User: A phenylalanine near the N-terminus stands out in the site on my target, a cytosolic protein from an Acholeplasmataceae bacterium.

The target sequence is: MMRFSDYFRNDFETSDNHYLPELRTRYYRCRNEAAMEQVLNVAKAENAKIRDVNDVHNEIFFETPKYSCIATVISPTLTETAVDFKVTTNKLLPMGAGRKIIMRLYEMLNQKLPFKGVGLYK

The starting minibinder, 79 residues long, is: MTKEELLEEIAEDAEDLVEMVRDLKDHPEFYEPIIDMIRAFIFIVEAGGYADSEYMKIARENLAIAEALAAEYKRRKRQ

The two are predicted to dock like this:
Amino acid sequence: MMRFSDYFRNDFETSDNHYLPELRTRYYRCRNEAAMEQVLNVAKAENAKIRDVNDVHNEIFFETPKYSCIATVISPTLTETAVDFKVTTNKLLPMGAGRKIIMRLYEMLNQKLPFKGVGLYK
Amino acid sequence: MTKEELLEEIAEDAEDLVEMVRDLKDHPEFYEPIIDMIRAFIFIVEAGGYADSEYMKIARENLAIAEALAAEYKRRKRQ
């Protein structure tokens, strides 16, 4: 499933067209503010430090000792919100850890927000 | 990093290591990089105090598999 070159990467990000289904952008049936709030709660559950909340660009930057993450929260419509993650790990042995981190972040969001689908605007 | 955090990372890396080696056969360009990564992992497990652990056993078994793949590949290229 994962390309071998990705085991040597510390940077992973989601997109609508990502070749790995688990790293495709997820969409939720909620307003932007609700998704922003739950991303902050996910960061808190990860024991992360919130480094920046950018309401103009709908980005939340948070960090743990093991990784940093930029979450992007964009709403194509009033009732539909996309969340994207970009994760950078700081590991001597990368092992593709960013993939599993993103999967965990999305799992928590799916439990907190009404999930709609993945990769809707390819 | 706490000792519990190191053990958790070792356990996760061991799982990923098994996945990598399972699919390694058809990717000879990655034989040596993967061998190097497994050897680095073994060093970390030893330095962390887990030399007698299941993670060390997993690492040694998969190192042997990867080394055998690399050795056979080199032998075939010399023919």

How do they fit together?

Model: All the structures here are predicted, and every verdict on binding is computed from them, not measured. That phenylalanine, target Phe4, is surrounded by binder Asp23, Leu24, His27, Phe30 and Ile34. The target's hydrophobic surface continues through Tyr7, Phe8, Met95 and Leu93, covered by the binder's first two helices. Beside it, binder Glu9 and Asp13 form salt bridges with target Lys91, and binder Asp16 with target Lys100.

User: What does the first step, Glu19 to Ala in the binder, do?

Model: It ranks about the same, so the starting design remains the template, the best design so far and the basis for the next substitution. Either side chain at this helix 1 position only grazes target Tyr7. Binder Ala40 loses its contact with target Leu93, apparently at little cost.

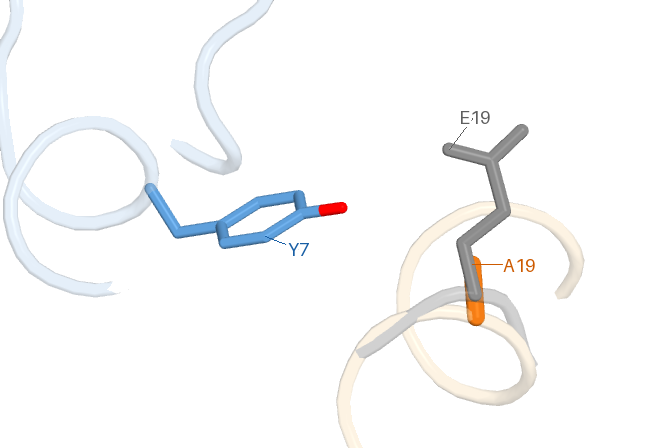
Binder Glu19 to Ala near target Tyr7, with the old side chain gray, the new one orange and the target residue blue. Dashes in these pictures mark polar contacts in a single prediction; only those that persist from model to model count as bonds in the text.

User: And Leu17 to Ile with Ile34 to Met?

Model: That is a far poorer predicted binder. On helix 1, Ile17 fits closer to target Met95 than leucine does. On helix 2, however, Ile34 rests against target Phe4 and Phe8, whereas Met34 merely brushes Phe8. The lost aromatic packing is a likely cause, though this step cannot separate the two substitutions.

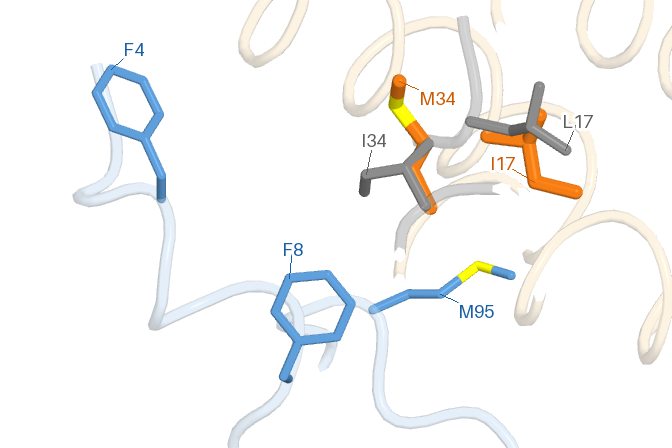
Binder Ile34 to Met and Leu17 to Ile, with target Phe4, Phe8 and Met95.

User: What about Met20 to Phe?

Model: It ranks worse. The ring keeps this helix 1 position's contacts with target Tyr7 and Met95 and adds Phe4, so the contacts do not explain the decline. A flexible side chain may simply fit better here.

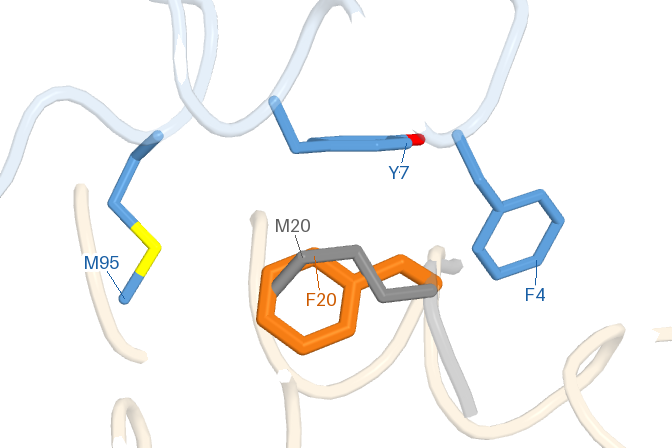
Binder Met20 to Phe, with target Phe4, Tyr7 and Met95.

User: How does Asp13 to Glu with Asp23 to Ala fare?

Model: The pair is inferior by the score. Binder Ala23 still touches target Phe4, and binder Glu13 still touches target Met95, but the salt bridge to target Lys91 is gone. Glutamate may carry the same charge too far out, although either substitution could be responsible.

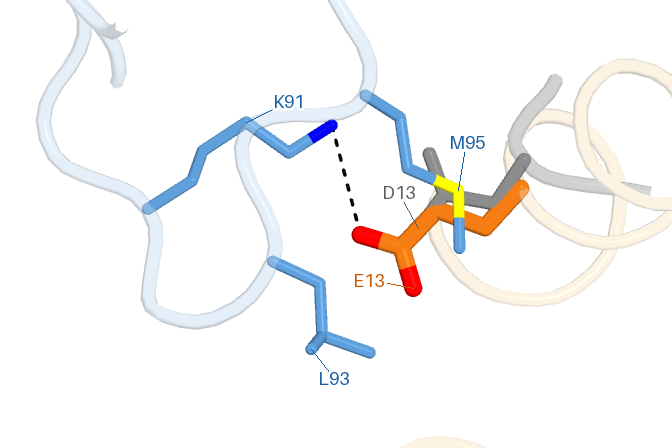
Binder Asp13 to Glu, with target Lys91, Leu93 and Met95.

User: Suppose the step is Met20 to Tyr with Ile44 to Met?

Model: The design ranks far worse. In the template, Met20 lies against target Tyr7 and Met95, and Ile44 on helix 2 against target Leu93. The variant cannot be placed reliably on the target, so there are no new contacts to interpret, and neither substitution can be singled out.

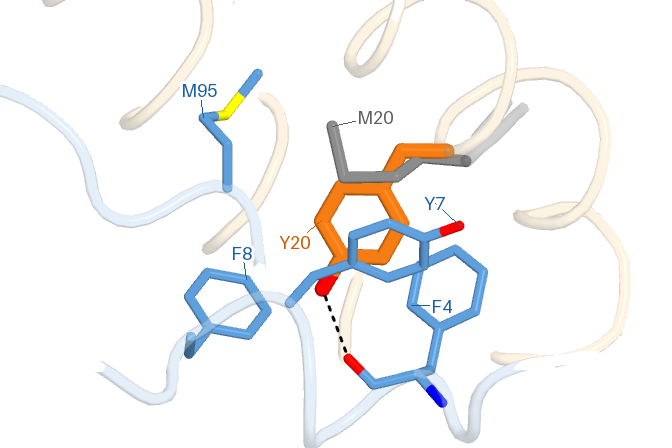
Binder Met20 to Tyr, with target Phe4, Tyr7, Phe8 and Met95.

User: What happens with Glu12 to Lys and Glu19 to Arg?

Model: Together they make a poorer predicted binder. Binder position 12 hardly reaches target Lys100 with either side chain. Position 19, which only grazes target Tyr7 as glutamate, now puts a positive charge near that lysine. Repulsion plausibly outweighs a new contact between binder Met20 and target Phe4, but both charge reversals may contribute.

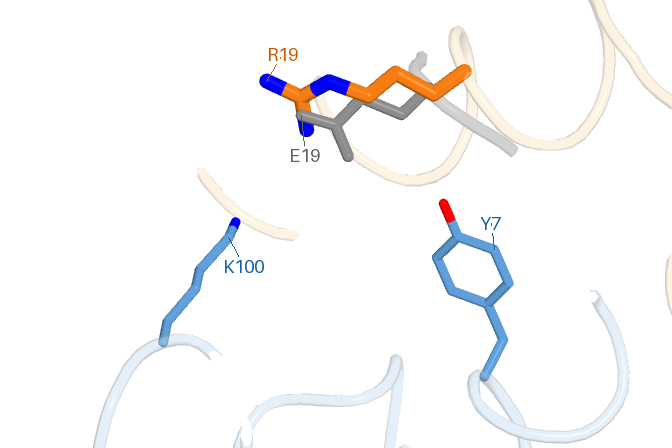
Binder Glu19 to Arg, with target Tyr7 and Lys100.

User: And His27 to Arg?

Model: By the score, it is far inferior. His27, in the loop between the binder's first two helices, leans on target Phe4, while arginine finds no stable partner. A compact ring probably suits that spot better than a long, charged chain.

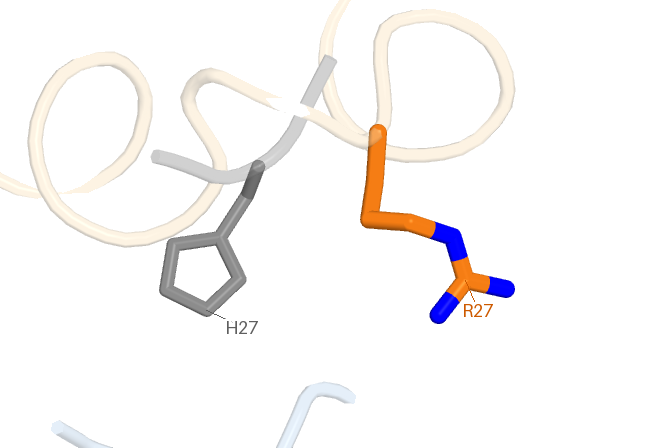
Binder His27 to Arg, with the old binder laid onto the new pose and no target residue near enough to draw.

User: What does Asp13 to Met do?

Model: It ranks far worse. Binder Asp13 pairs with target Lys91 and touches Met95, whereas the methionine variant has no trustworthy docked arrangement. Methionine cannot form the salt bridge, which may help to position helix 1.

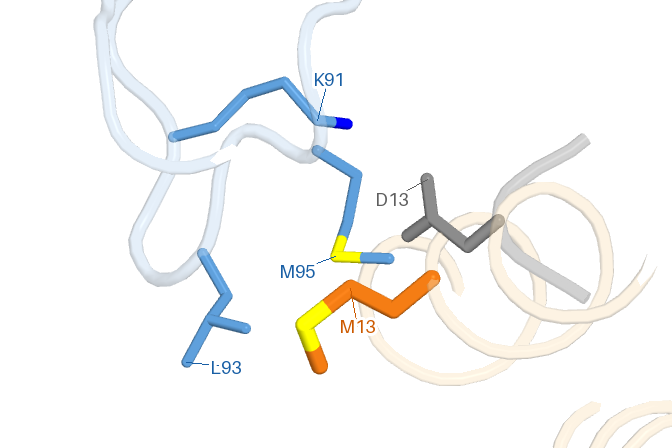
Binder Asp13 to Met, with target Lys91, Leu93 and Met95.

User: And Asp13 to Trp?

Model: This is a poorer predicted binder than the template. Tryptophan lies against target Leu93 and Met95 and hydrogen bonds to the Leu93 backbone, while binder Glu12 picks up target Lys91. These gains apparently fail to replace the aspartate's own salt bridge, a reading that also fits the glutamate and methionine variants.

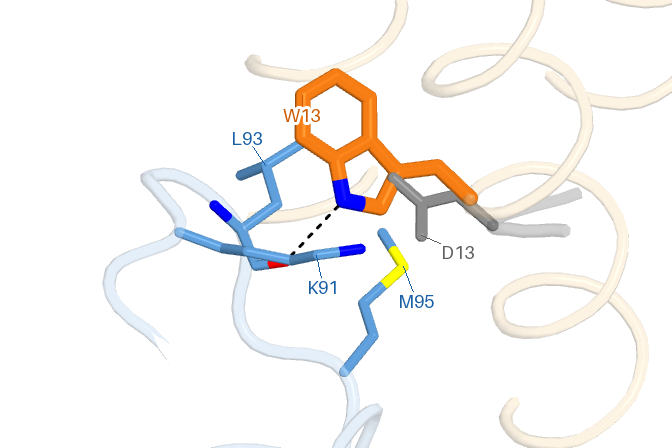
Binder Asp13 to Trp, with target Lys91, Leu93 and Met95.

User: How about Asp16 to Trp with Phe41 to Met?

Model: That step is far inferior by the score. Binder Trp16 touches target Met95 and Lys100 but gives up the aspartate's salt bridge to that lysine. On helix 2, Met41 meets target Leu93 as phenylalanine does. The lost charge pair may matter, but its effect is not isolated.

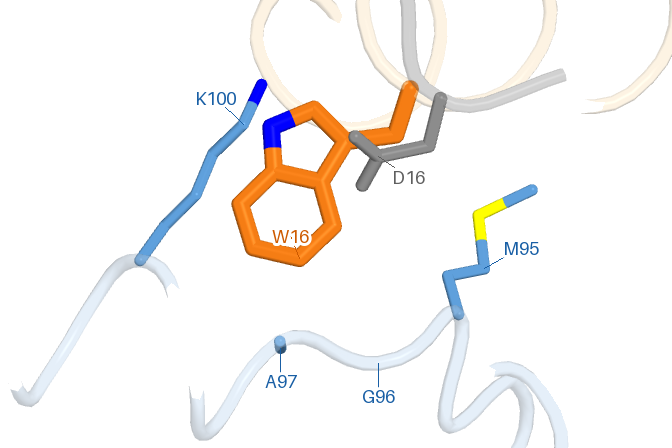
Binder Asp16 to Trp, with target Met95, Gly96, Ala97 and Lys100.

User: What comes of Glu15 to Trp?

Model: It ranks far worse. Glu15 on helix 1 only skims target Lys100, and the variant's placement is too uncertain to read. So slight a contact does not account for so large a drop.

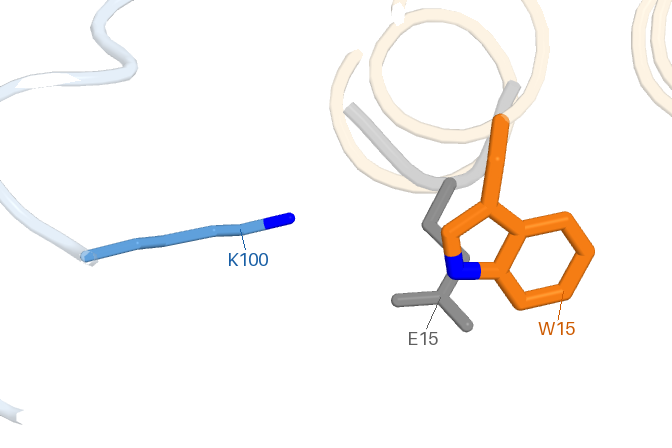
Binder Glu15 to Trp, with target Lys100.

User: What about Phe41 to Met alone?

Model: It gives a far poorer predicted binder. Methionine scarcely reaches target Leu93, and the binder shifts. New contacts form, including binder Ile38 with Leu93, but binder Asp23 and His27 leave target Phe4, and binder Asp13 leaves target Met95. The broad ring seems to help set the binder's orientation. Its loss could also be enough to explain the earlier result with Trp16.

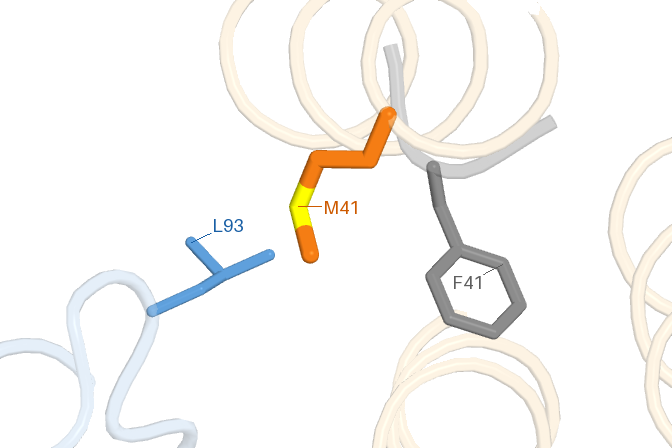
Binder Phe41 to Met near target Leu93, with the old binder laid onto the new pose.

User: And Ile34 to Leu?

Model: The design is far inferior by the score. Leucine loses target Phe4 and only brushes Phe8, and binder Phe30 also comes off Phe8. New packing by binder Leu17 and Met20 does not compensate. Methionine at position 34 loses the same grip, which suggests that isoleucine's branching next to the backbone is what fits these rings.

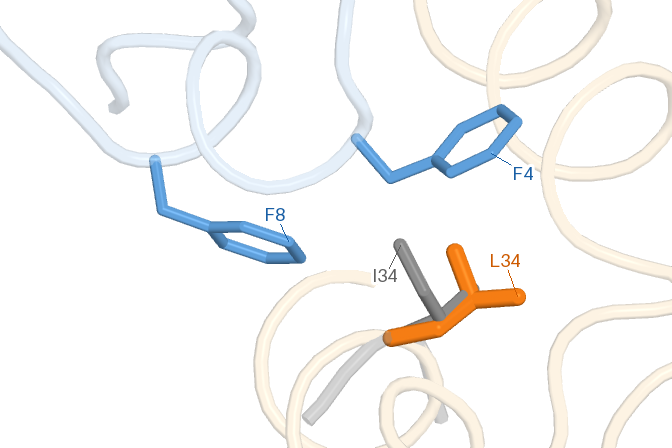
Binder Ile34 to Leu, with target Phe4 and Phe8.

User: What does Met37 to Val do?

Model: It ranks far worse. Both side chains reach from helix 2 to target Phe8 and Met95, so the direct contacts offer no explanation. Elsewhere, binder Pro33 loses target Phe8 and binder Asp23 loses target Phe4. The shorter valine, which is also less suited to a helix, may change how the binder sits.

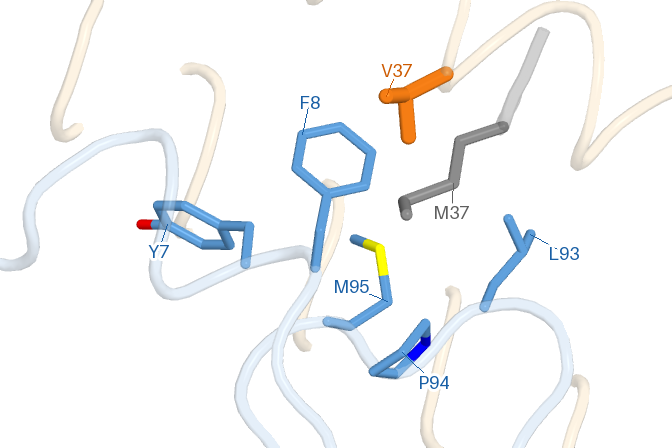
Binder Met37 to Val, with target Tyr7, Phe8, Leu93, Pro94 and Met95.

User: How about Leu24 to Tyr?

Model: It is a better predicted binder and becomes the template. Leucine, late in helix 1, touches only target Phe4. Tyrosine keeps that contact, adds target Met1 and hydrogen bonds to the backbone of target Met2 and Phe4. A ring tipped with a hydroxyl probably suits a spot that offers both greasy side chains and accessible backbone. Binder Glu19 also gains a salt bridge to target Arg99, while binder Asp23 and His27 release target Phe4, and binder Met20 releases target Met95.

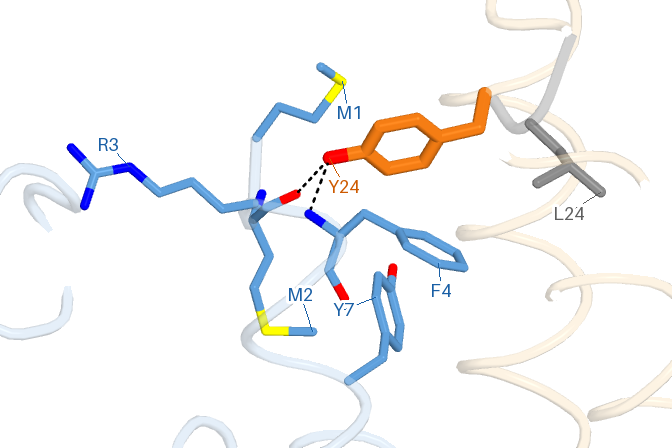
Binder Leu24 to Tyr, with target Met1, Met2, Arg3, Phe4 and Tyr7.

User: On that template, what do Glu9 to Thr and Asp16 to Glu do?

Model: The pair ranks better, and both are carried forward. Binder Glu9 rests on target Lys91, whereas Thr9 only skims it and target Lys66. Binder Glu16 keeps the aspartate's contacts with target Met95 and Lys100 and forms salt bridges with both Arg99 and Lys100. Elsewhere, binder Glu12 pairs with target Lys66, and binder Met37 meets target Tyr7. Glutamate's longer reach is a plausible reason, but neither substitution is tested alone.

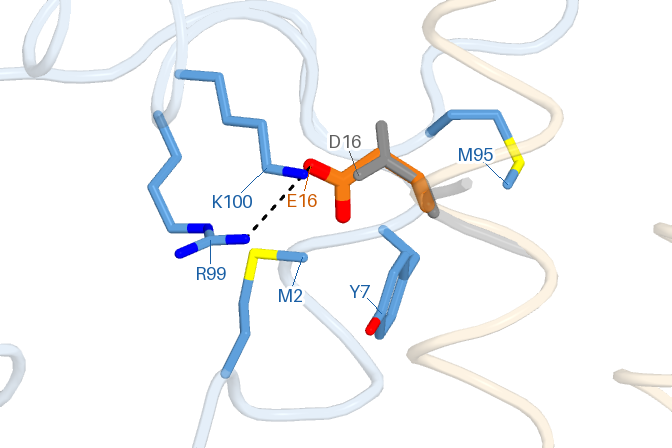
Binder Asp16 to Glu, with target Met2, Tyr7, Met95, Arg99 and Lys100.

User: Which design is best overall?

Model: The one combining Leu24 to Tyr, Glu9 to Thr and Asp16 to Glu. It is a far better predicted binder than the start, and its interface is modelled with confidence.

Its sequence is: MTKEELLETIAEDAEELVEMVRDYKDHPEFYEPIIDMIRAFIFIVEAGGYADSEYMKIARENLAIAEALAAEYKRRKRQ

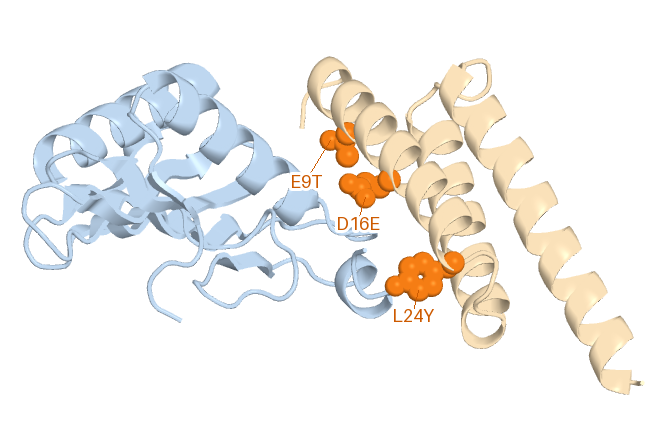
The whole final complex, with the target pale blue, the binder pale orange and the side chains that differ from the start as orange spheres.

User: So what does this target want from a binder?

Model: The predictions favor a closely fitted hydrophobic face over target Phe4, Tyr7, Phe8 and Leu93, supplied by binder Met20, Phe30, Pro33, Ile34, Met37 and Ile44. At binder position 24 they favor tyrosine, which both packs and hydrogen bonds at the target's N-terminus. Binder His27 and Phe41 look worth keeping, given their substitutions in the starting design, although neither is a main contact in the final one.

Along helix 1, they favor acids facing the target's basic residues: a short Asp13 for target Lys91, Glu8 and Glu12 for target Lys66, and Glu15, Glu16 and Glu19 for the patch at target Arg99 and Lys100.

They disfavor adding positive charge or bulky hydrophobic side chains along that acidic strip, an aromatic ring at binder position 20, and even modest changes of shape at positions 34 and 37.